# Mutating a nanobody against CyaY

The target is the iron donor protein CyaY from an Alphaproteobacteria bacterium.

Target sequence: MEDQAFEAIAANLLEAWAELIEDTVDVDVDCDGSVLSVELDDGRIFILNRHRPLKQLWLSSPISGASHYAWDEATQSWLGTREQGRLDTLFSDDLSTAIGEKITLTQPA

Starting nanobody, numbered sequentially along the chain: QVQLVESGGGLVQAGGSLRLSCAASGFTVYSYAMYWYRQAPGKEREWVAAIFPYTDRTEYADSVKGRFTISRDNAKNTVYLQMNSLKPEDTAVYYCYVGMYDDYWGQGTQVTVSA

Folding the sequences together gives this model.
Amino acid sequence: MEDQAFEAIAANLLEAWAELIEDTVDVDVDCDGSVLSVELDDGRIFILNRHRPLKQLWLSSPISGASHYAWDEATQSWLGTREQGRLDTLFSDDLSTAIGEKITLTQPA
Amino acid sequence: QVQLVESGGGLVQAGGSLRLSCAASGFTVYSYAMYWYRQAPGKEREWVAAIFPYTDRTEYADSVKGRFTISRDNAKNTVYLQMNSLKPEDTAVYYCYVGMYDDYWGQGTQVTVSA
């Protein structure tokens, strides 16, 4: 994957998910282009950050811990580098568990 | 101006310990993911350890897990790598890295582990 393609796909995802979460749930969302943070009322924090040297997104979840994702051209999705499955599924599941209501994070078009 | 300066490298016997420091300026180490990388002679630079922004969550490459510990001191704006149970295959130049709008690397510090 080219560096510019990675930057575009990653930035689009971080921005889209920041907006979606902020519009859907009453939680504290911040995104500065490289780090998406979601702070819950109880002080737990989700972090999704860009790791440019490996062309990955890194998730820190208070539910499932840390995981790393790379863009997969064949499936057009962010797949876990240790066979953790899809980023959108895991983040959606963990966020839903932490908040207590169903949240579905869809990848932007 | 963003700057990263590593120190603490040296020559150590296998089984020994070293503590590396990365003094940062131009940004707050708490607000960004901070990383250690290393490059052995003739090899590609490889990731070693990371600490997430805003939390104390850490991550390690499989080859160093259980032996190395990344930490930070926000008051000193410094990141550390405590390296225990060192092996000859840990011999490398170690780099501190932060990714912001641009990539910033320190100059590196040499770690040499003798058999």
């Amino acid at each position: 994957m080219e560096d510019q393609a990675f930057e575009a796909i990653a930035a689009n995802l971080l921005e889209a998910w920041a907006e979606l979460i902020e519009d859907t749930v009453d939680v504290d969302v911040d995104c500065d282009g490289s780090v998406l943070s979601v702070e819950l009322d109880d002080g737990r924090i989700f972090i999704l950050n860009r790791h440019r040297p490996l062309k990955q997104l890194w998730l820190s979840s208070p539910i499932s811990g840390a995981s790393h994702y790379a863009w997969d051209e064949a499936t057009q999705s962010w797949l876990g580098t240790r066979e953790q499955g899809r980023l959108d599924t895991l983040f959606s599941d963990d966020l839903s568990t932490a908040i207590g209501e169903k949240i579905t994070l869809t990848q932007p078009a | 101006q963003v700057q990263l300066v590593e120190s603490g490298g040296g020559l150590v016997q296998a089984g020994g310990s070293l503590r590396l420091s990365c003094a940062a300026s131009g940004f707050t180490v708490y607000s960004y993911a901070m990383y250690w990388y290393r490059q052995a002679p003739g090899k590609e630079r490889e990731w070693v350890a990371a600490i997430f922004p805003y939390t104390d969550r850490t991550e390690y490459a499989d080859s160093v897990k259980g032996r190395f510990t990344i930490s930070r001191d926000n008051a000193k704006n410094t990141v550390y790598l405590q390296m225990n149970s060192l092996k000859p295959e840990d011999t490398a130049v170690y780099y501190c890295y932060v990714g912001m709008y641009d990539d910033y690397w320190g100059q590196g510090t040499q770690v040499t582990v003798s058999a």

All structures and outcomes here are computed, and none has been tested by experiment.

## Y30D

Y30D, in CDR1, scores below the starting design. Neither tyrosine nor aspartate holds a steady contact with CyaY. Elsewhere the binder gains contacts with target D32 and S37, so the interface offers no clear explanation.

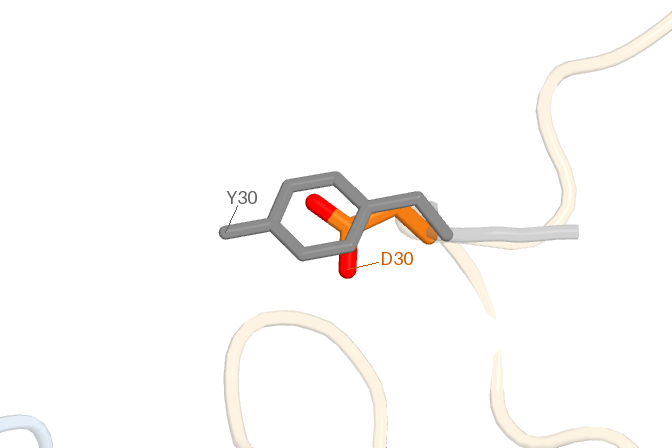
Y30D, with no target residue near enough to draw; close-ups show old side chains in gray, new ones in orange and target residues in blue. Throughout, dashed lines are the polar contacts of just the one model drawn; the description keeps to bonds found in a majority of the models.

## A33Y

Predicted affinity falls sharply with A33Y, also in CDR1. The alanine only grazes target N49, whereas tyrosine lies against I47, N49 and W58 and hydrogen-bonds to the W58 backbone. However, binder F52 loses its hold on target I47, W58 and L59, suggesting that the new ring crowds out a more useful one.

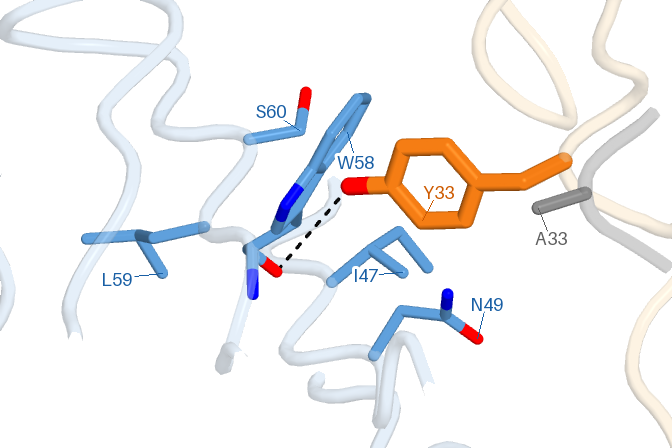
A33Y beside target I47, N49, W58, L59 and S60.

## P53Q

P53Q, in CDR2, is predicted to improve binding and becomes the working design. Proline rests on target V35 and I47. Glutamine keeps I47 and adds a hydrogen bond to N49, which proline's side chain cannot make. The gain may also reflect wider rearrangement: binder Y35 loses its bonds to target N49 and H51, while the backbones of binder Y60 and Y101 find target R82 and R50, respectively.

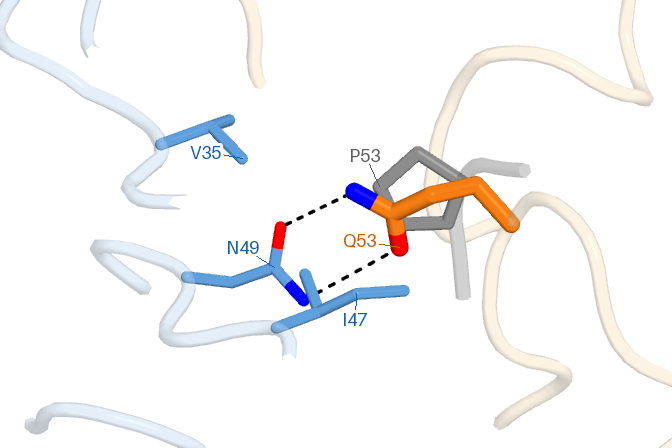
P53Q with target V35, I47 and N49.

## A33N and Y101E

Together, A33N and the CDR3 mutation Y101E score below the working design. Asparagine, like alanine, hardly reaches target N49. Position 101 keeps its backbone bond to target R52 but loses the one to R50, and binder Y54 leaves target I45. Either mutation could be responsible.

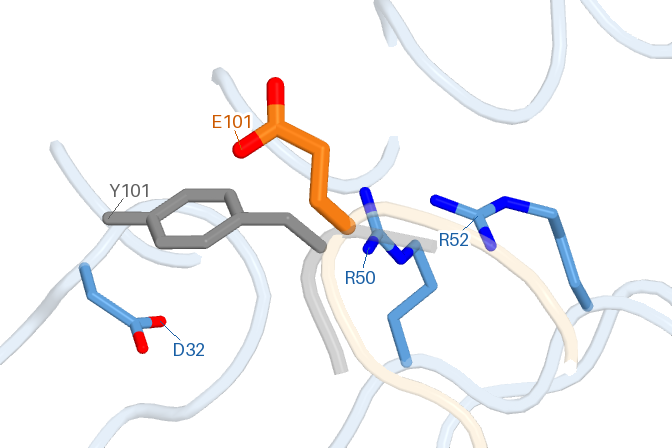
Y101E near target D32, R50 and R52.

## D102G

Predicted affinity is essentially unchanged by D102G in CDR3. The aspartate only brushes target R52, and glycine bonds to it through the backbone. This may offset the loss of binder Y60 and D62 contacts with target R82, and of the Y101 bond to target R50. The working design keeps D102.

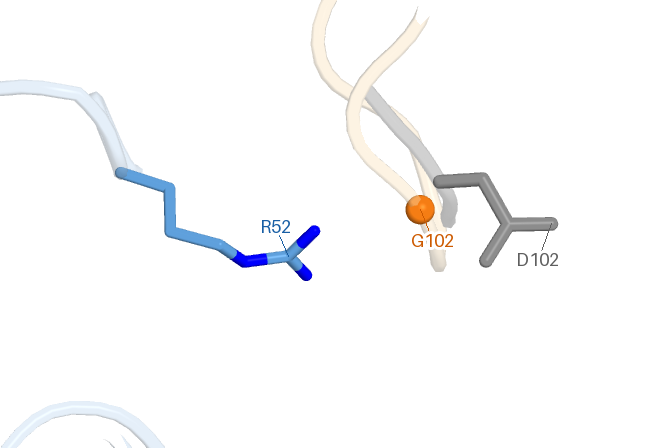
D102G beside target R52.

## D102W

D102W is expected to reduce affinity greatly. The variant cannot be placed reliably on the target, so there are no new contacts to interpret. Since glycine is tolerated here, tryptophan's bulk is a plausible culprit.

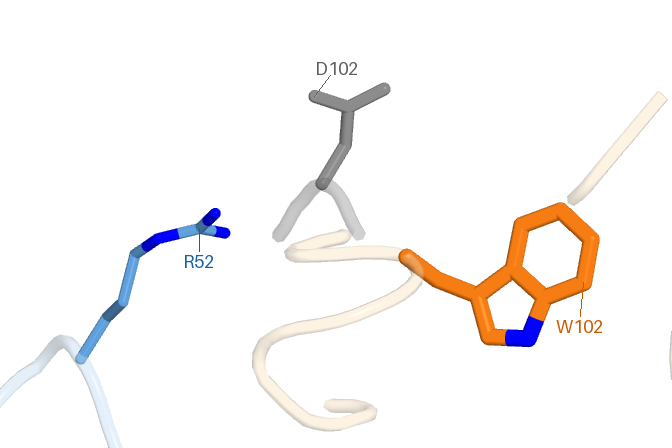
D102W, superimposed on the earlier design's pose, with target R52.

## F52L

The CDR2 mutation F52L scores far below the working design. Phenylalanine covers target W58, L59, S60 and A66, while leucine merely skims N49 and S60. Other CDR2 contacts with target I45, G65 and R82 go too. Hydrophobicity alone seems insufficient, as this patch of sheet appears to need a broad, flat ring.

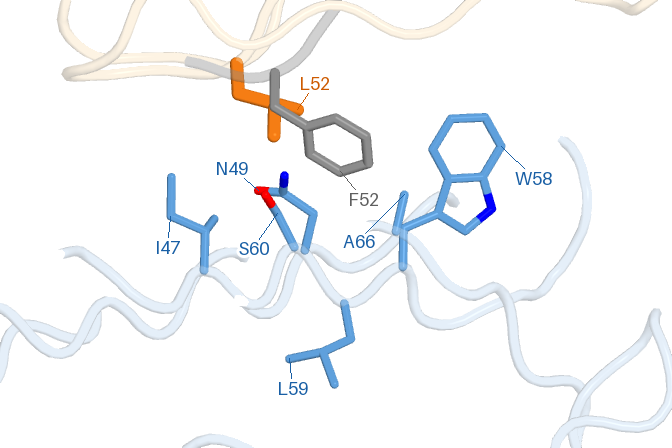
F52L among target I47, N49, W58, L59, S60 and A66.

## R57F

R57F, further along CDR2, scores level with the working design and is not kept. Arginine hydrogen-bonds to target S60 and lies along S60 and G65, whereas phenylalanine rests on G65 and A66. Binder contacts with target W58, I45 and R82 also lapse. Apparently nonpolar contact can stand in for the arginine's bond.

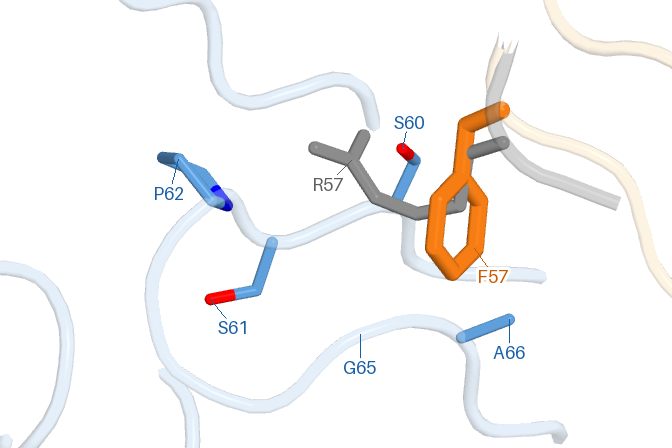
R57F with target S60, S61, P62, G65 and A66.

## T55F and Y101D

Pairing T55F in CDR2 with Y101D leaves predicted affinity about where it was. Phenylalanine settles against target I45, which threonine scarcely reaches. Position 101 loses its backbone bond to target R50, and binder W47 leaves target H68. The effects may cancel or each be small; neither mutation is carried forward.

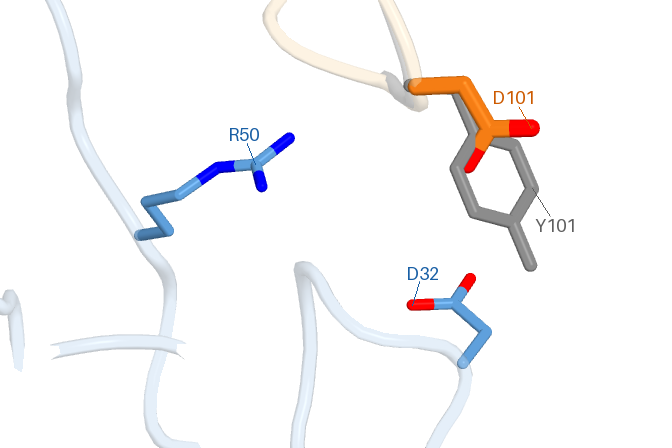
Y101D near target D32 and R50.

## A33T

A33T is predicted to impair binding severely. Unlike alanine, threonine hydrogen-bonds to target N49, and binder Y35 regains its bonds to N49 and H51. Yet binder Q53 loses N49, and Y101 loses target R50. Competition for N49 may contribute, though these exchanges hardly explain so large a drop.

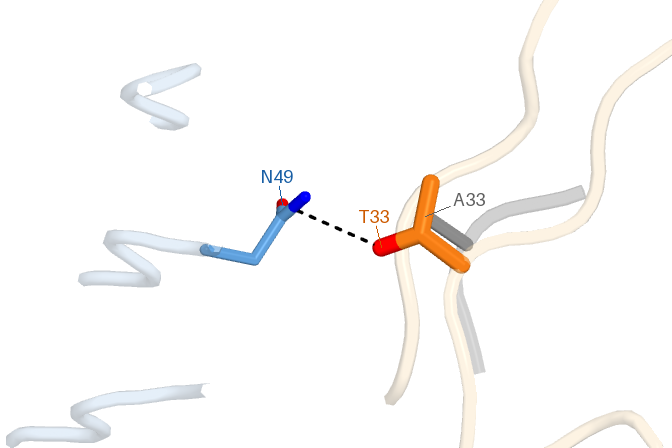
A33T beside target N49.

## R57L

Predicted affinity rises with R57L, which joins P53Q in the working design. Leucine gives up arginine's hydrogen bond to target S60 but contacts S60, G65 and A66 together. These small residues probably suit a compact nonpolar side chain. Unlike phenylalanine, leucine keeps S60 and costs no contacts elsewhere.

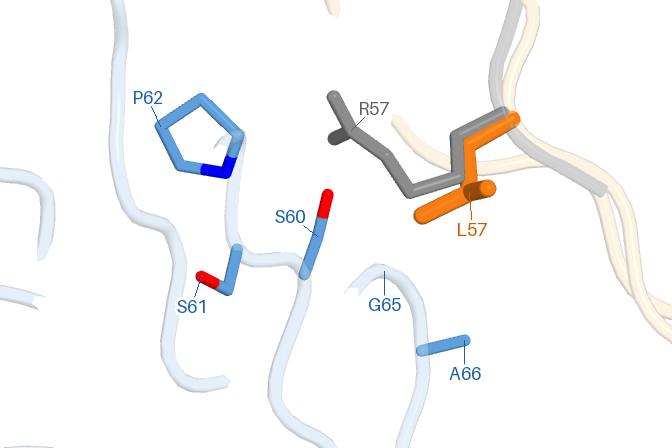
R57L with target S60, S61, P62, G65 and A66.

## Q53N and Y101A

The combination of Q53N and Y101A is expected to reduce affinity. The shorter amide still touches target I47 and bonds to N49. Position 101 again loses its backbone bond to target R50, and binder D62 loses its salt bridge to target R82. Similar losses are tolerated with D102G, so the cause is uncertain and cannot be assigned to either mutation.

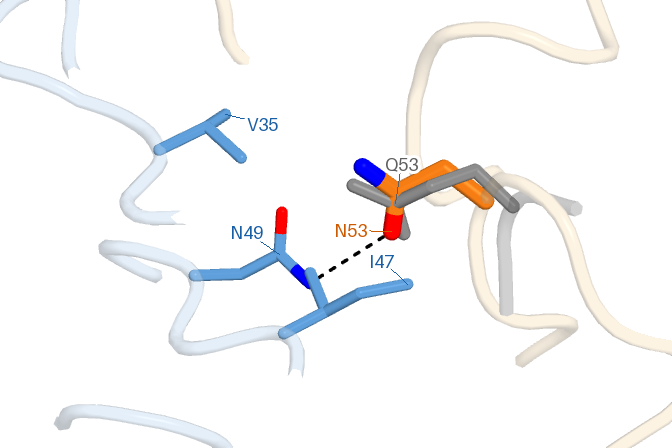
Q53N with target V35, I47 and N49.

## E59W

With E59W in CDR2, the design scores far below the working one. Tryptophan keeps glutamate's contacts with target A66 and H68, including the H68 hydrogen bond, and also lies against W58 and R82. It cannot form glutamate's salt bridge to R82, however, and binder W47 loses H68. The charge pair seems to matter more than the added surface.

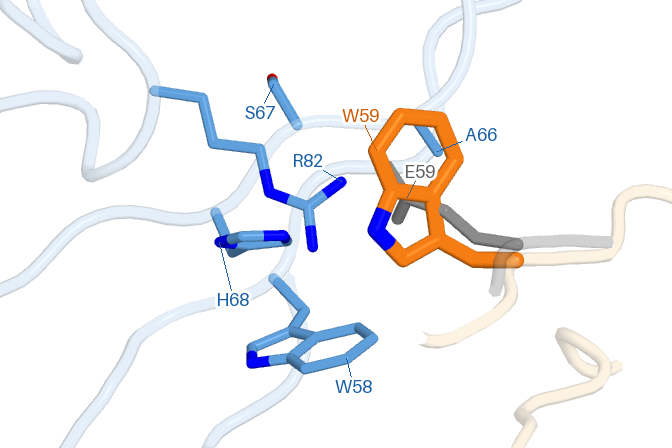
E59W among target W58, A66, S67, H68 and R82.

## A33I and Y54R

A33I combined with Y54R in CDR2 is expected to enhance affinity, and both enter the working design. Isoleucine reaches beyond alanine to sit against target N49 and W58, leaving the contacts of binder F52 and Q53 intact. Where tyrosine touches only target I45, arginine runs along I45 and I47 and forms a salt bridge with E39. Binder Y35 also regains its bond to target H51. Both mutations make chemical sense, but neither is tested alone, so the credit belongs to the pair.

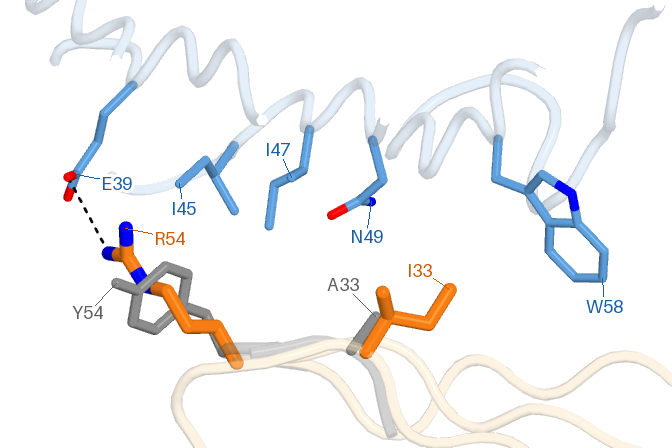
Y54R and A33I with target E39, I45, I47, N49 and W58.

## D103Y

D103Y, in CDR3, is predicted to impair binding. Aspartate forms a salt bridge with target R52, in a helical segment. Tyrosine still lies against R52 and hydrogen-bonds to target E7 and R50, but this wider reach apparently does not compensate for the missing charge.

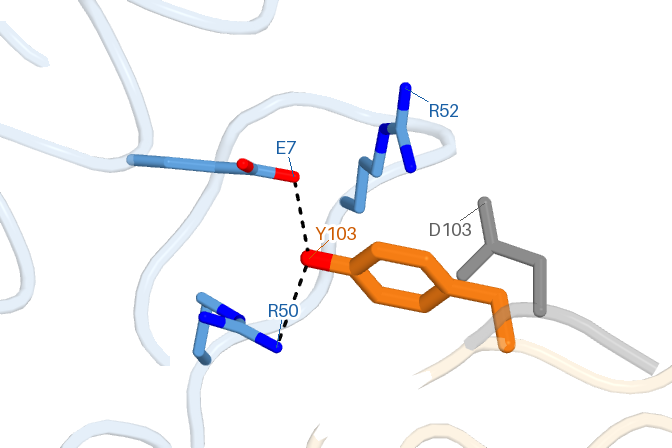
D103Y with target E7, R50 and R52.

## D103N

Predicted affinity also falls with D103N. Asparagine is nearly aspartate's shape and stays against target R52, but without the salt bridge. Although binder I33 also slips from target W58, the loss shared with D103Y points to the negative charge.

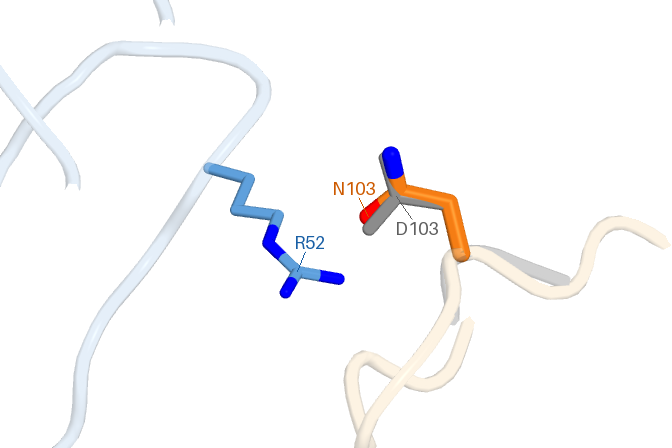
D103N beside target R52.

## F52V

F52V scores far below the working design. Of phenylalanine's partners on the target, valine keeps only S60, losing W58, L59 and A66. Binder I33, Q53 and L57 lose contacts as well. As with leucine, the result suggests that the ring both covers the sheet and positions its neighbors.

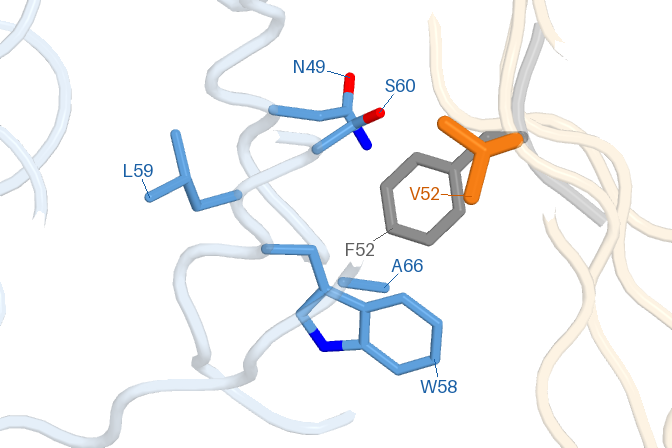
F52V among target N49, W58, L59, S60 and A66.

## The final design

The best design carries A33I, P53Q, Y54R and R57L. It scores far above the start, and its interface is predicted with confidence.

Final sequence: QVQLVESGGGLVQAGGSLRLSCAASGFTVYSYIMYWYRQAPGKEREWVAAIFQRTDLTEYADSVKGRFTISRDNAKNTVYLQMNSLKPEDTAVYYCYVGMYDDYWGQGTQVTVSA

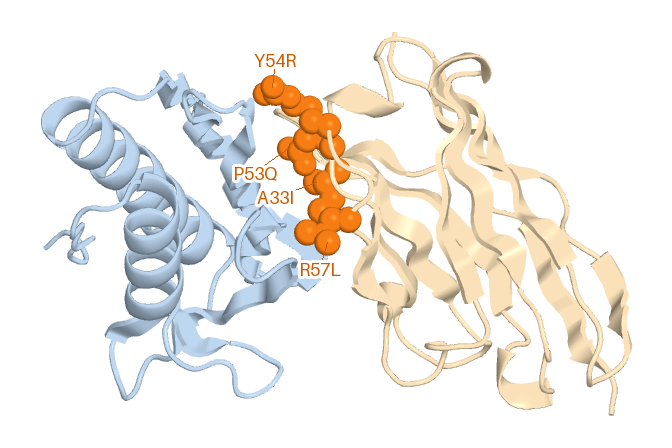
The final complex, with CyaY in pale blue, the nanobody in pale orange and the mutated side chains as orange spheres.

## What CyaY wants from a binder

The predictions favor nonpolar cover over the target's sheet around W58. Binder F52 is central, and smaller aliphatic residues replace it poorly. Binder I33, Y35, W47 and A50 also meet W58, while a compact hydrophobe, L57, suits target S60, G65 and A66. Nearby, the favored design has glutamine at 53 to bond with target N49, and tyrosines at 35 and 37 to bond with H51.

Around this core, the predictions favor complementary charges: binder E59 against target R82, and D103 against R52. Binder R54 against target E39 fits the pattern, though it is supported only in combination with I33.

The changes to avoid are removing the ring at 52, losing the acid at 59 or 103, and placing tyrosine or threonine at 33 or tryptophan at 102. Extra contacts are a poor guide when they come at the expense of F52 or those salt bridges.